# Tuning a minibinder against a Deinococcus hydrolase

The starting design was a 67-residue minibinder that laid two strands and a helix against the C-terminal region of its target, a Deinococcus hydrolase of the haloacid dehalogenase-like family. Nothing was tested at the bench: every structure and every effect on binding described here is a model's prediction.

Target sequence: MTPSNSGPTPSFLWDLDGTLLDTYPAIDGALQDALAALGRPTELTALVPLTRVTLGHAIGTLAARLGLEEDALWQAHGQAEARRSGQFAPPMPYACEVMTEVRARGALNLVVTHRDREGAIVRLQAAGLWPLVDDLISVSDGYARKPDPAMFLAAMDRHALKPAGCLAVGDRELDIRAAHDAGIPAALLVTPGANLAVEAEYMLPDLKALLGVLNTDLPA

Starting binder: RIYRFVFAFEGDGEISFLPLELEEKFSPEQFLKLYEKFKEFYEENGSLNDLDNELIAEIVEAVLKEN

Structure prediction before any mutation:
């Protein structure tokens, strides 16, 4: 099958953390700070494989391994994250450029995130991306969380989008599964150290590649 | 089965695109190695102009052999 540049531009349904925002360094750093505060200083190399699964997985695993109360580690992580609040994550490279191009072509940027609405907005504002976001579906809206397709379906319904006119972009398996169950194609941003057993219509080494995807037809 | 890939490389204020259709499936680790090999080619040659099908096949084979 040969790509074609003649198809209509899809609207993008973006994940936030690890996709539009480079949040993993701050997540890892806050967890390292929390562990140090609880008397268990731990190297980042031990944390990275765990946080790339989920923060909850990392906290549960480390609490068990280090003899800590899980609730205490959650609380310490939240305090460490709060102390870092003036250091919101930067945008992922080329996030702004891709989102700008999507809008320039007459399509929409919709964000679909597990963060609460206010937390997502403040981070998008800090990264300079908020003016490029046409709508936000958050966990605050009360839809079932990814990998359930409900958040994607709600976004599509709000904006009268058909599956053929959408592309989901995420960095984790749950993003791809939710998109596929909503009937839409997905692009997976592949990150070092993640062991993902999922197939997406596009694999991306960085968001820059999406500028090239915009020049190809999408499958009907 | 055909798998679609799009790579992008930046140099001198321009972005060069490498759209590929390959018969091989890649794990995430193999995919990142494939990307790094094409990036190395781009950086060494300053363009993608000399990247022909035979060289692409050699790079793909090398990535699959190492994993």
């Amino acid at each position: 099958m040969t790509p074609s540049n003649s198809g209509p531009t899809p609207s993008f349904l973006w994940d936030l953390d690890g996709t539009l925002l480079d949040t993993y360094p701050a997540i890892d750093g806050a967890l390292q700070d929390a562990l140090a505060a609880l008397g268990r200083p731990t190297e980042l190399t031990a944390l990275v494989p765990l946080t790339r699964v989920t923060l909850g997985h990392a906290i549960g695993t480390l609490a068990a391994r280090l003899g800590l109360e899980e609730d205490a580690l959650w609380q310490a992580h939240g305090q460490a994250e709060a102390r870092r609040s003036g250091q919101f994550a930067p945008p992922m490279p080329y996030a702004c450029e891709v989102m700008t191009e999507v809008r320039a072509r007459g399509a929409l940027n919709l964000v679909v995130t597990h963060r609460d609405r206010e937390g997502a907005i403040v981070r998008l504002q800090a990264a300079g991306l908020w003016p490029l976001v046409d709508d936000l579906i958050s966990v605050s809206d009360g839809y079932a969380r990814k990998p359930d397709p409900a958040m994607f379906l709600a976004a599509m319904d709000r904006h009268a989008l058909k599956p053929a006119g959408c592309l989901a972009v995420g960095d984790r398996e749950l993003d791809i599964r939710a998109a596929h169950d909503a009937g839409i194609p997905a692009a997976l941003l592949v990150t070092p150290g993640a062991n993902l057993a999922v197939e997406a219509e596009y694999m991306l080494p960085d968001l820059k590649a999406l500028l090239g995807v915009l020049n190809t037809d999408l499958p009907a | 089965r055909i798998y679609r890939f799009v790579f992008a490389f930046e140099g001198d204020g321009e972005i060069s695109f490498l759209p590929l259709e390959l018969e091989e499936k890649f794990s995430p680790e193999q995919f990142l190695k494939l990307y790094e090999k094409f990036k190395e080619f781009y950086e060494e040659n300053g363009s993608l102009n000399d990247l022909d099908n035979e060289l692409i096949a050699e790079i793909v084979e090398a990535v699959l052999k190492e994993n």

On the binder's first strand, V6 rested against target G212 and V213, and F7 against P205. A8 made a backbone hydrogen bond to target K208, while E10 touched that lysine and hydrogen-bonded to Y94. From the second strand, I15 met target K208 and F17 covered L211 and G212.

In a binder loop, K25 formed a salt bridge with target E199. The binder's first helix faced a mostly nonpolar patch on the target: P28 lay against L196, F31 against V190, M203, L204 and P205, and L32 against V190 and P192. Binder Y35 leaned on target P205 and hydrogen-bonded to D206.

A script chose the changes, all of them in the binder, and built each candidate on the running best.

## F7Y

The model flagged F7Y as probably looser than the running best, at this point the starting design.

The tyrosine sat against target P205 just as the phenylalanine had, and binder L32 now reached that proline too. Next door, however, binder A8 lost its backbone hydrogen bond to target K208. The added hydroxyl found no partner on the target, so it may have brought a polar group into a nonpolar contact with nothing in return. F7 stayed.

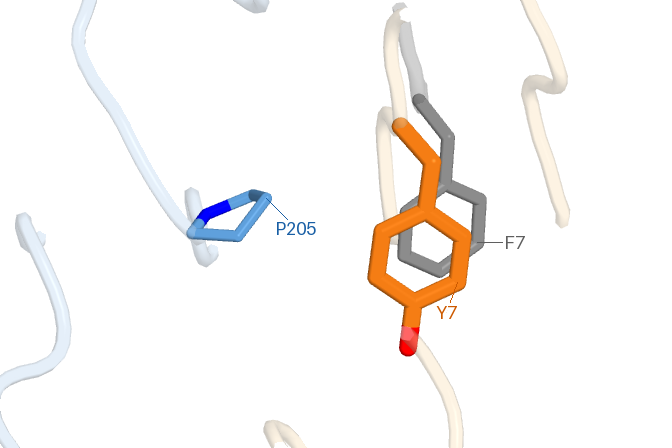
F7Y beside target P205, with the old side chain in gray, the new one in orange and target residues in blue. Dashes in these pictures mark polar contacts in a single prediction; the discussion ignores those that don't recur across predictions.

## P28A

Taken on its own, P28A appeared to favor binding in the prediction.

In the binder's first helix, the proline had touched target L196, and the alanine touched A194 instead. More telling, perhaps, binder R4 and V6 gained backbone-to-backbone hydrogen bonds with target M203, the kind that join neighboring strands into a sheet. Binder R1 picked up a contact with target E199, while K25 lost its salt bridge there and V6 left G212.

A smaller side chain may have let the binder settle so that the strands could pair. P28A was carried forward.

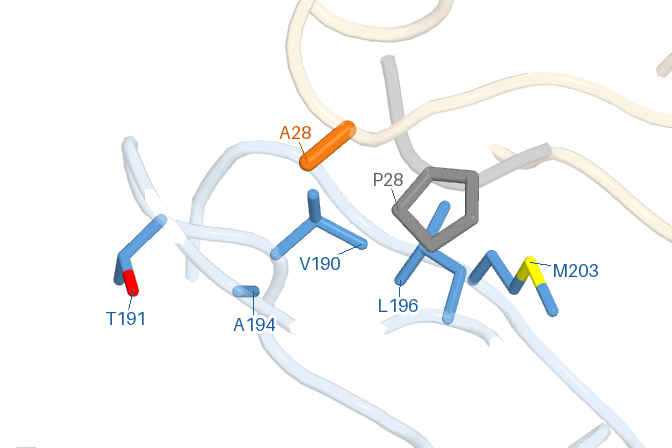
P28A with target V190, T191, A194, L196 and M203.

## F7Y/Y35V

The predicted grip of the F7Y/Y35V variant on the target loosened sharply.

Binder Y35 had both covered target P205 and hydrogen-bonded to D206. Valine kept the proline contact, but it has no hydroxyl to offer an aspartate. The tyrosine at position 7 only grazed P205, and along the same strand V6 lost target L204 and A8 lost A209.

F7Y had already been unfavorable in the starting design, so the drop cannot be assigned to Y35V alone. Neither change was kept.

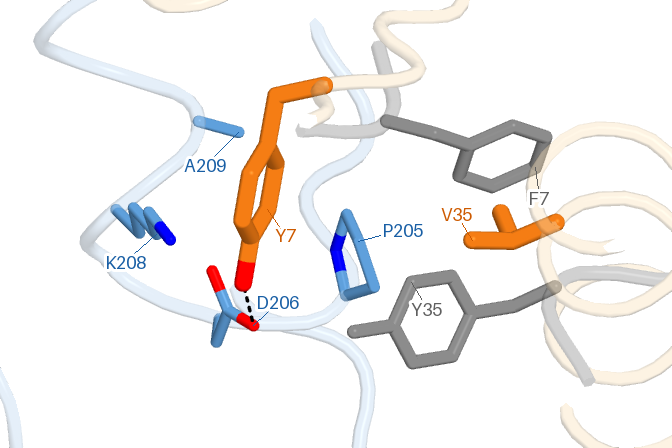
Y35V and F7Y with target P205, D206, K208 and A209.

## F7I/A28Y

All told, the F7I/A28Y variant was predicted to bind the target far more weakly.

Before the changes, binder F7 had rested on target P205 and A28 on A194. Afterward the model could not place the binder reliably, so there were no new contacts to read. Isoleucine removed a flat ring from one site and tyrosine added a bulky one to the other. Either could have disturbed the fit, and both were discarded.

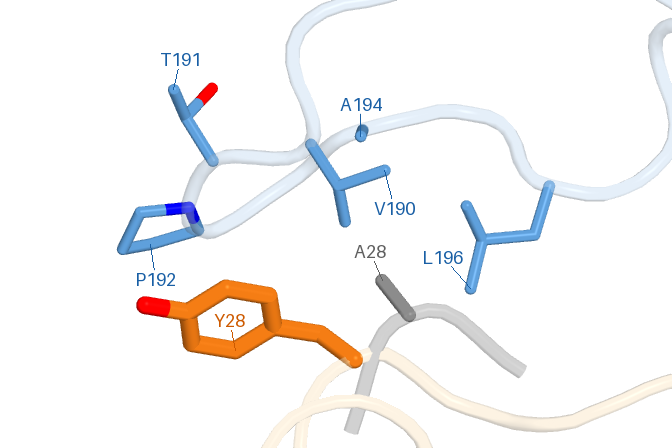
A28Y with target V190, T191, P192, A194 and L196.

## Y3V

Judged against the running best, Y3V conferred improved binding in the model.

Near the binder's N-terminus, Y3 had touched target E199 and hydrogen-bonded to it. Valine kept only the touch. Meanwhile, binder R1 moved its salt bridge from target E199 to E201 and came into contact with H180.

Giving up a hydrogen bond can cost little at an exposed edge, where water competes for the same groups. The compact valine may have given the terminus room to rearrange, and its branched shape could suit the approach to the first strand. Y3V joined P28A in the running best.

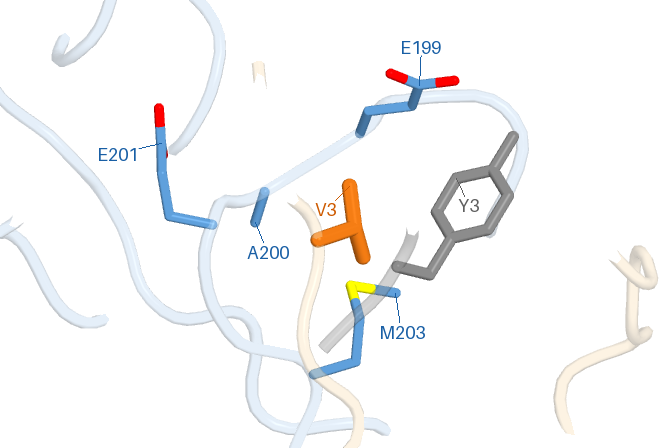
Y3V with target E199, A200, E201 and M203.

## L32H

L32H came out as probably indistinguishable from the running best in predicted binding.

The binder's leucine had spread across target V190, T191, P192 and P205. Histidine kept all of these except T191 and added a hydrogen bond to the backbone of V190. That bond may simply have offset the cost of moving a polar ring out of water. With no clear gain, L32 remained.

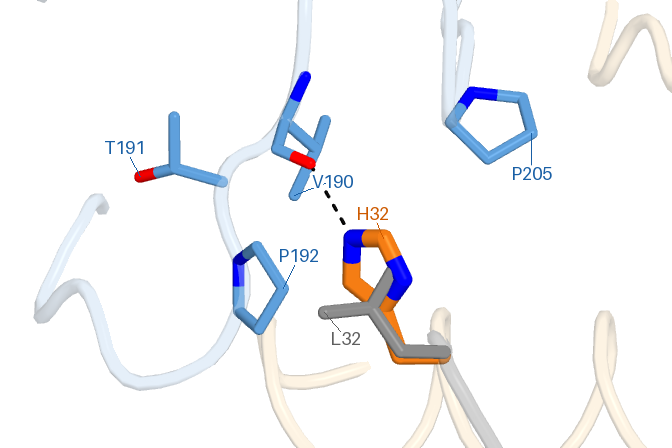
L32H with target V190, T191, P192 and P205.

## F17Y/L32V

Taken as a pair, F17Y/L32V appeared to disfavor binding in the prediction.

On the binder's second strand, tyrosine preserved the phenylalanine's contacts with target L211 and G212 and added a hydrogen bond to N215. In the helix, valine reached only target P192, giving up V190, T191 and P205.

Lost nonpolar surface is a possible explanation, as is valine's modest liking for helices, but neither change was tried alone. The extra hydrogen bond was not enough to make the pair worth keeping.

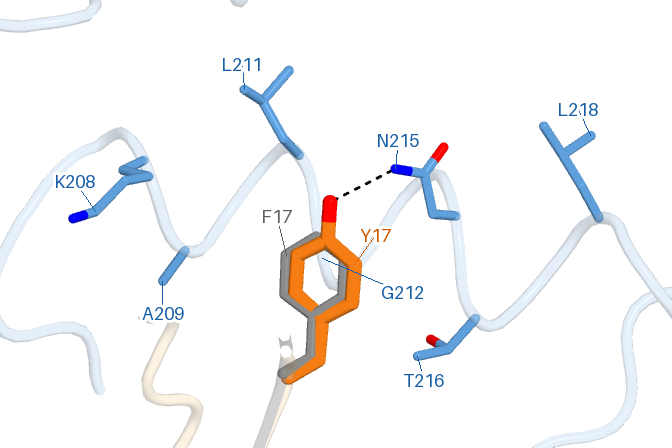
F17Y with target K208, A209, L211, G212, N215, T216 and L218.

## V3I

With V3I, the modelled grip on the target neither tightened nor loosened.

Isoleucine lay against target E199 as valine had. Both are nonpolar and branch close to the backbone, and the extra carbon found no new partner. This binder position seemed content with either, so V3 stayed.

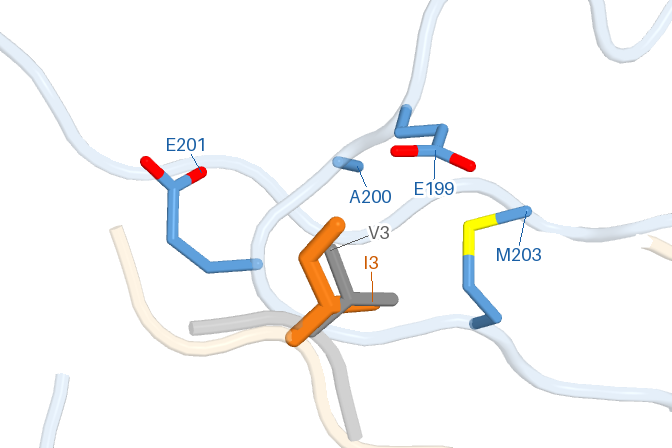
V3I with target E199, A200, E201 and M203.

## R4K/F31N

Overall, the R4K/F31N variant was expected to bind much more weakly.

Binder R4 had paired its backbone with target E201 and M203 and rested against Y202. Binder F31 had covered target V190, M203, L204 and P205. With both replaced, the model found no trustworthy arrangement for the complex.

Lysine retains the positive charge and can in principle make the same backbone bonds, whereas small, polar asparagine is a poor substitute for a ring on a greasy patch. That makes F31N the likelier cause, though only by inference. Both changes were dropped.

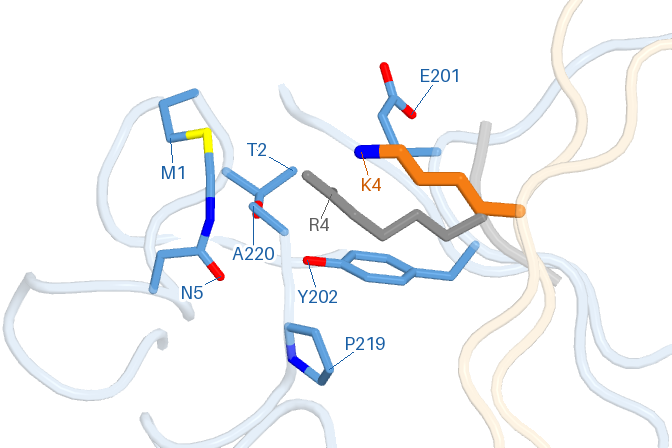
R4K, with the variant laid onto the earlier design's pose, shown with target M1, T2, N5, E201, Y202, P219 and A220.

## V6N/F7Y

Set against the running best, V6N/F7Y conferred greatly diminished binding in the model.

Binder V6 had made a backbone hydrogen bond with target M203 while tucking against L204 and A209. Asparagine did none of this and touched Y202 instead. Y7 stayed on target P205 and binder F31 gained L196, but R1 lost its hold on H180 and E201.

Asparagine is less suited than valine both to a strand and to nonpolar neighbors, which could explain the disrupted pairing. With F7Y also present, its share of the loss is uncertain. The running best stood.

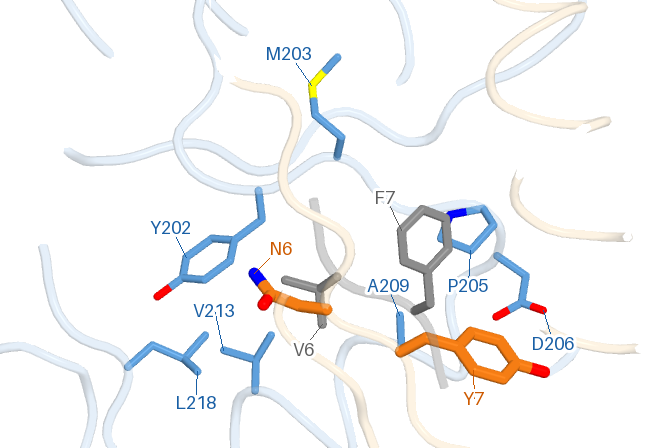
V6N and F7Y with target Y202, M203, P205, D206, A209, V213 and L218.

## A28L

The model marked A28L as probably far looser than the running best.

Locally, leucine touched more of the target than alanine had, adding V190 and L196 to A194. One helical turn away, though, binder L32 lost target T191 and P205.

The larger side chain may have propped the helix away from the surface. That reading fits the rest of the evidence at position 28: alanine outperformed proline, and the candidate carrying tyrosine fared badly. A28 was retained.

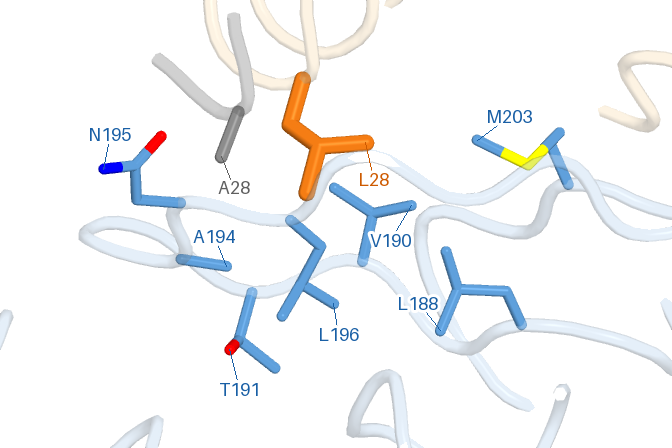
A28L with target L188, V190, T191, A194, N195, L196 and M203.

## R1A

By itself, R1A appeared to be binding-neutral in the prediction.

The binder's arginine had hydrogen-bonded to target H180 and formed a salt bridge with E201. Alanine lost both and merely brushed E199, while binder F31 gained a contact with target L196.

Exposed bonds from a flexible chain end may be worth less than they look. The result also suggests that the repositioned R1 was not the main reason for the predicted gain from Y3V. R1 stayed.

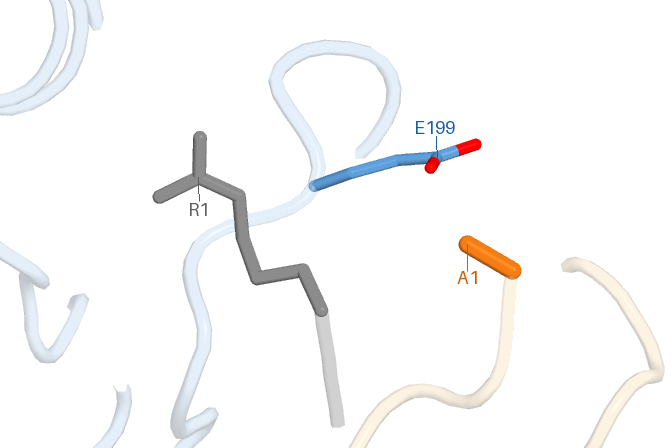
R1A beside target E199, with the old binder laid onto the new pose.

## P19Y/L32I

The computed grip of the P19Y/L32I variant on the target tightened.

On the binder's second strand, P19 had touched target L218. Tyrosine instead lay against G212 and T216 and hydrogen-bonded to the backbone of G212. Glycine has no side chain, so it leaves room for a ring to approach a helix closely. Removing proline also restored a backbone NH, which may have suited the strand.

Isoleucine at position 32 kept only target P192, and binder A8 lost its backbone hydrogen bond to K208. The contacts therefore point toward Y19, but no candidate separated the two changes. Both were carried forward.

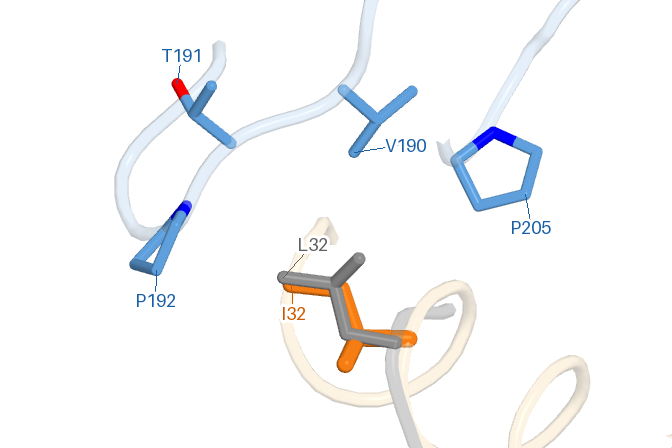
L32I with target V190, T191, P192 and P205.

## E29A

On balance, the E29A variant was predicted to bind the target no differently.

In the binder's helix, E29 had hydrogen-bonded to the backbone of target G193. Alanine made no lasting contact with the target, although neighboring A28 gained P192. Either the bond contributed little or the new contact made up for it. E29 was left in place.

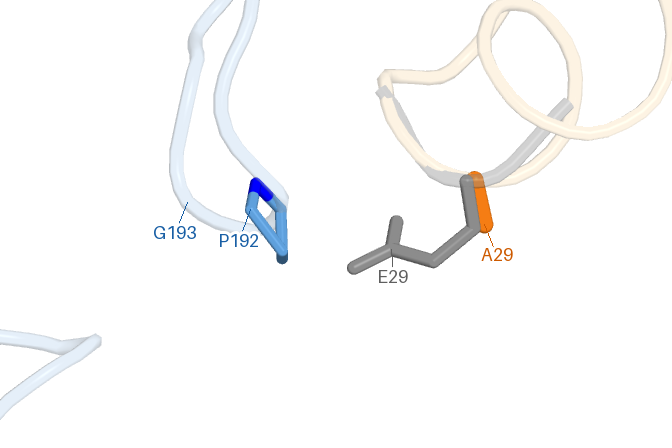
E29A with target P192 and G193.

## F5H

Compared with the running best, F5H conferred no appreciable change in modelled binding.

Histidine rested against target M203 as phenylalanine had, suggesting that this spot on the binder's first strand accepts a more polar ring. Binder E29 lost its hydrogen bond to target G193, again with no evident cost. F5 was kept.

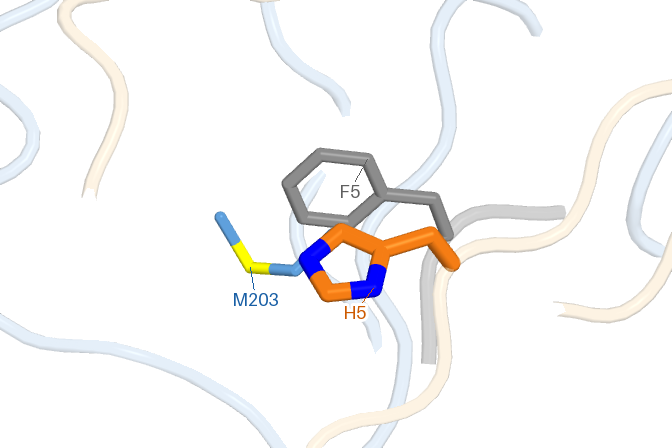
F5H beside target M203.

## The resulting design

The best design overall was the P19Y/L32I candidate, which also carried Y3V and P28A. It was predicted to bind far better than the starting design, with a confidently modelled interface.

Final binder: RIVRFVFAFEGDGEISFLYLELEEKFSAEQFIKLYEKFKEFYEENGSLNDLDNELIAEIVEAVLKEN

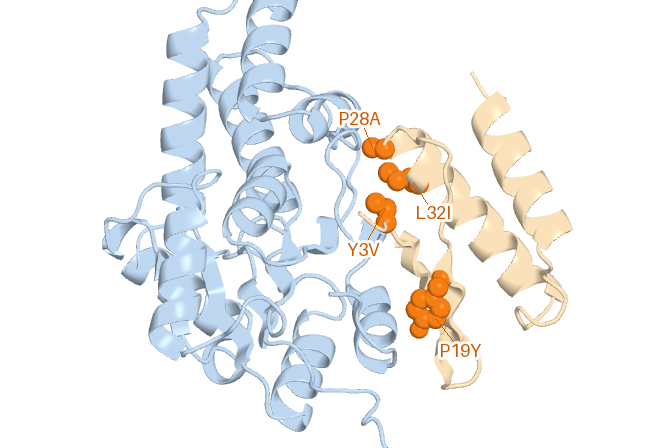
The whole final complex, with the target in pale blue, the binder in pale orange and the side chains that differ from the start as orange spheres.

## What this target wants from a binder

The predictions favor a binder strand that pairs with the target's edge, with R4 and V6 bonding backbone to backbone with E201 and M203. A nonpolar, strand-friendly residue such as valine suits position 6, where it faces target Y202, L204, A209 and V213.

Around target P205, the favored design kept aromatic side chains: F7, F31 reaching across to V190, M203 and L204, and Y35 bonding to D206. On the second strand, F17 and Y19 covered the target helix around G212. The evidence for F17, Y19, F31 and Y35 comes from paired changes, so their individual worth is uncertain.

Small size is favored at binder position 28, where alanine fits against target A194 and L196, and valine or isoleucine suits position 3. Position 32, beside target P192, accepted histidine as well as leucine, and held isoleucine in the best design. Positions 1, 5 and 29 each tolerated the replacement tried.

The predictions argue against bulk at position 28 and tyrosine at position 7, and more tentatively against asparagine at 6 or 31. They also caution against chasing extra side-chain hydrogen bonds at the rim, since strand pairing and a close nonpolar fit seemed to matter more on this surface.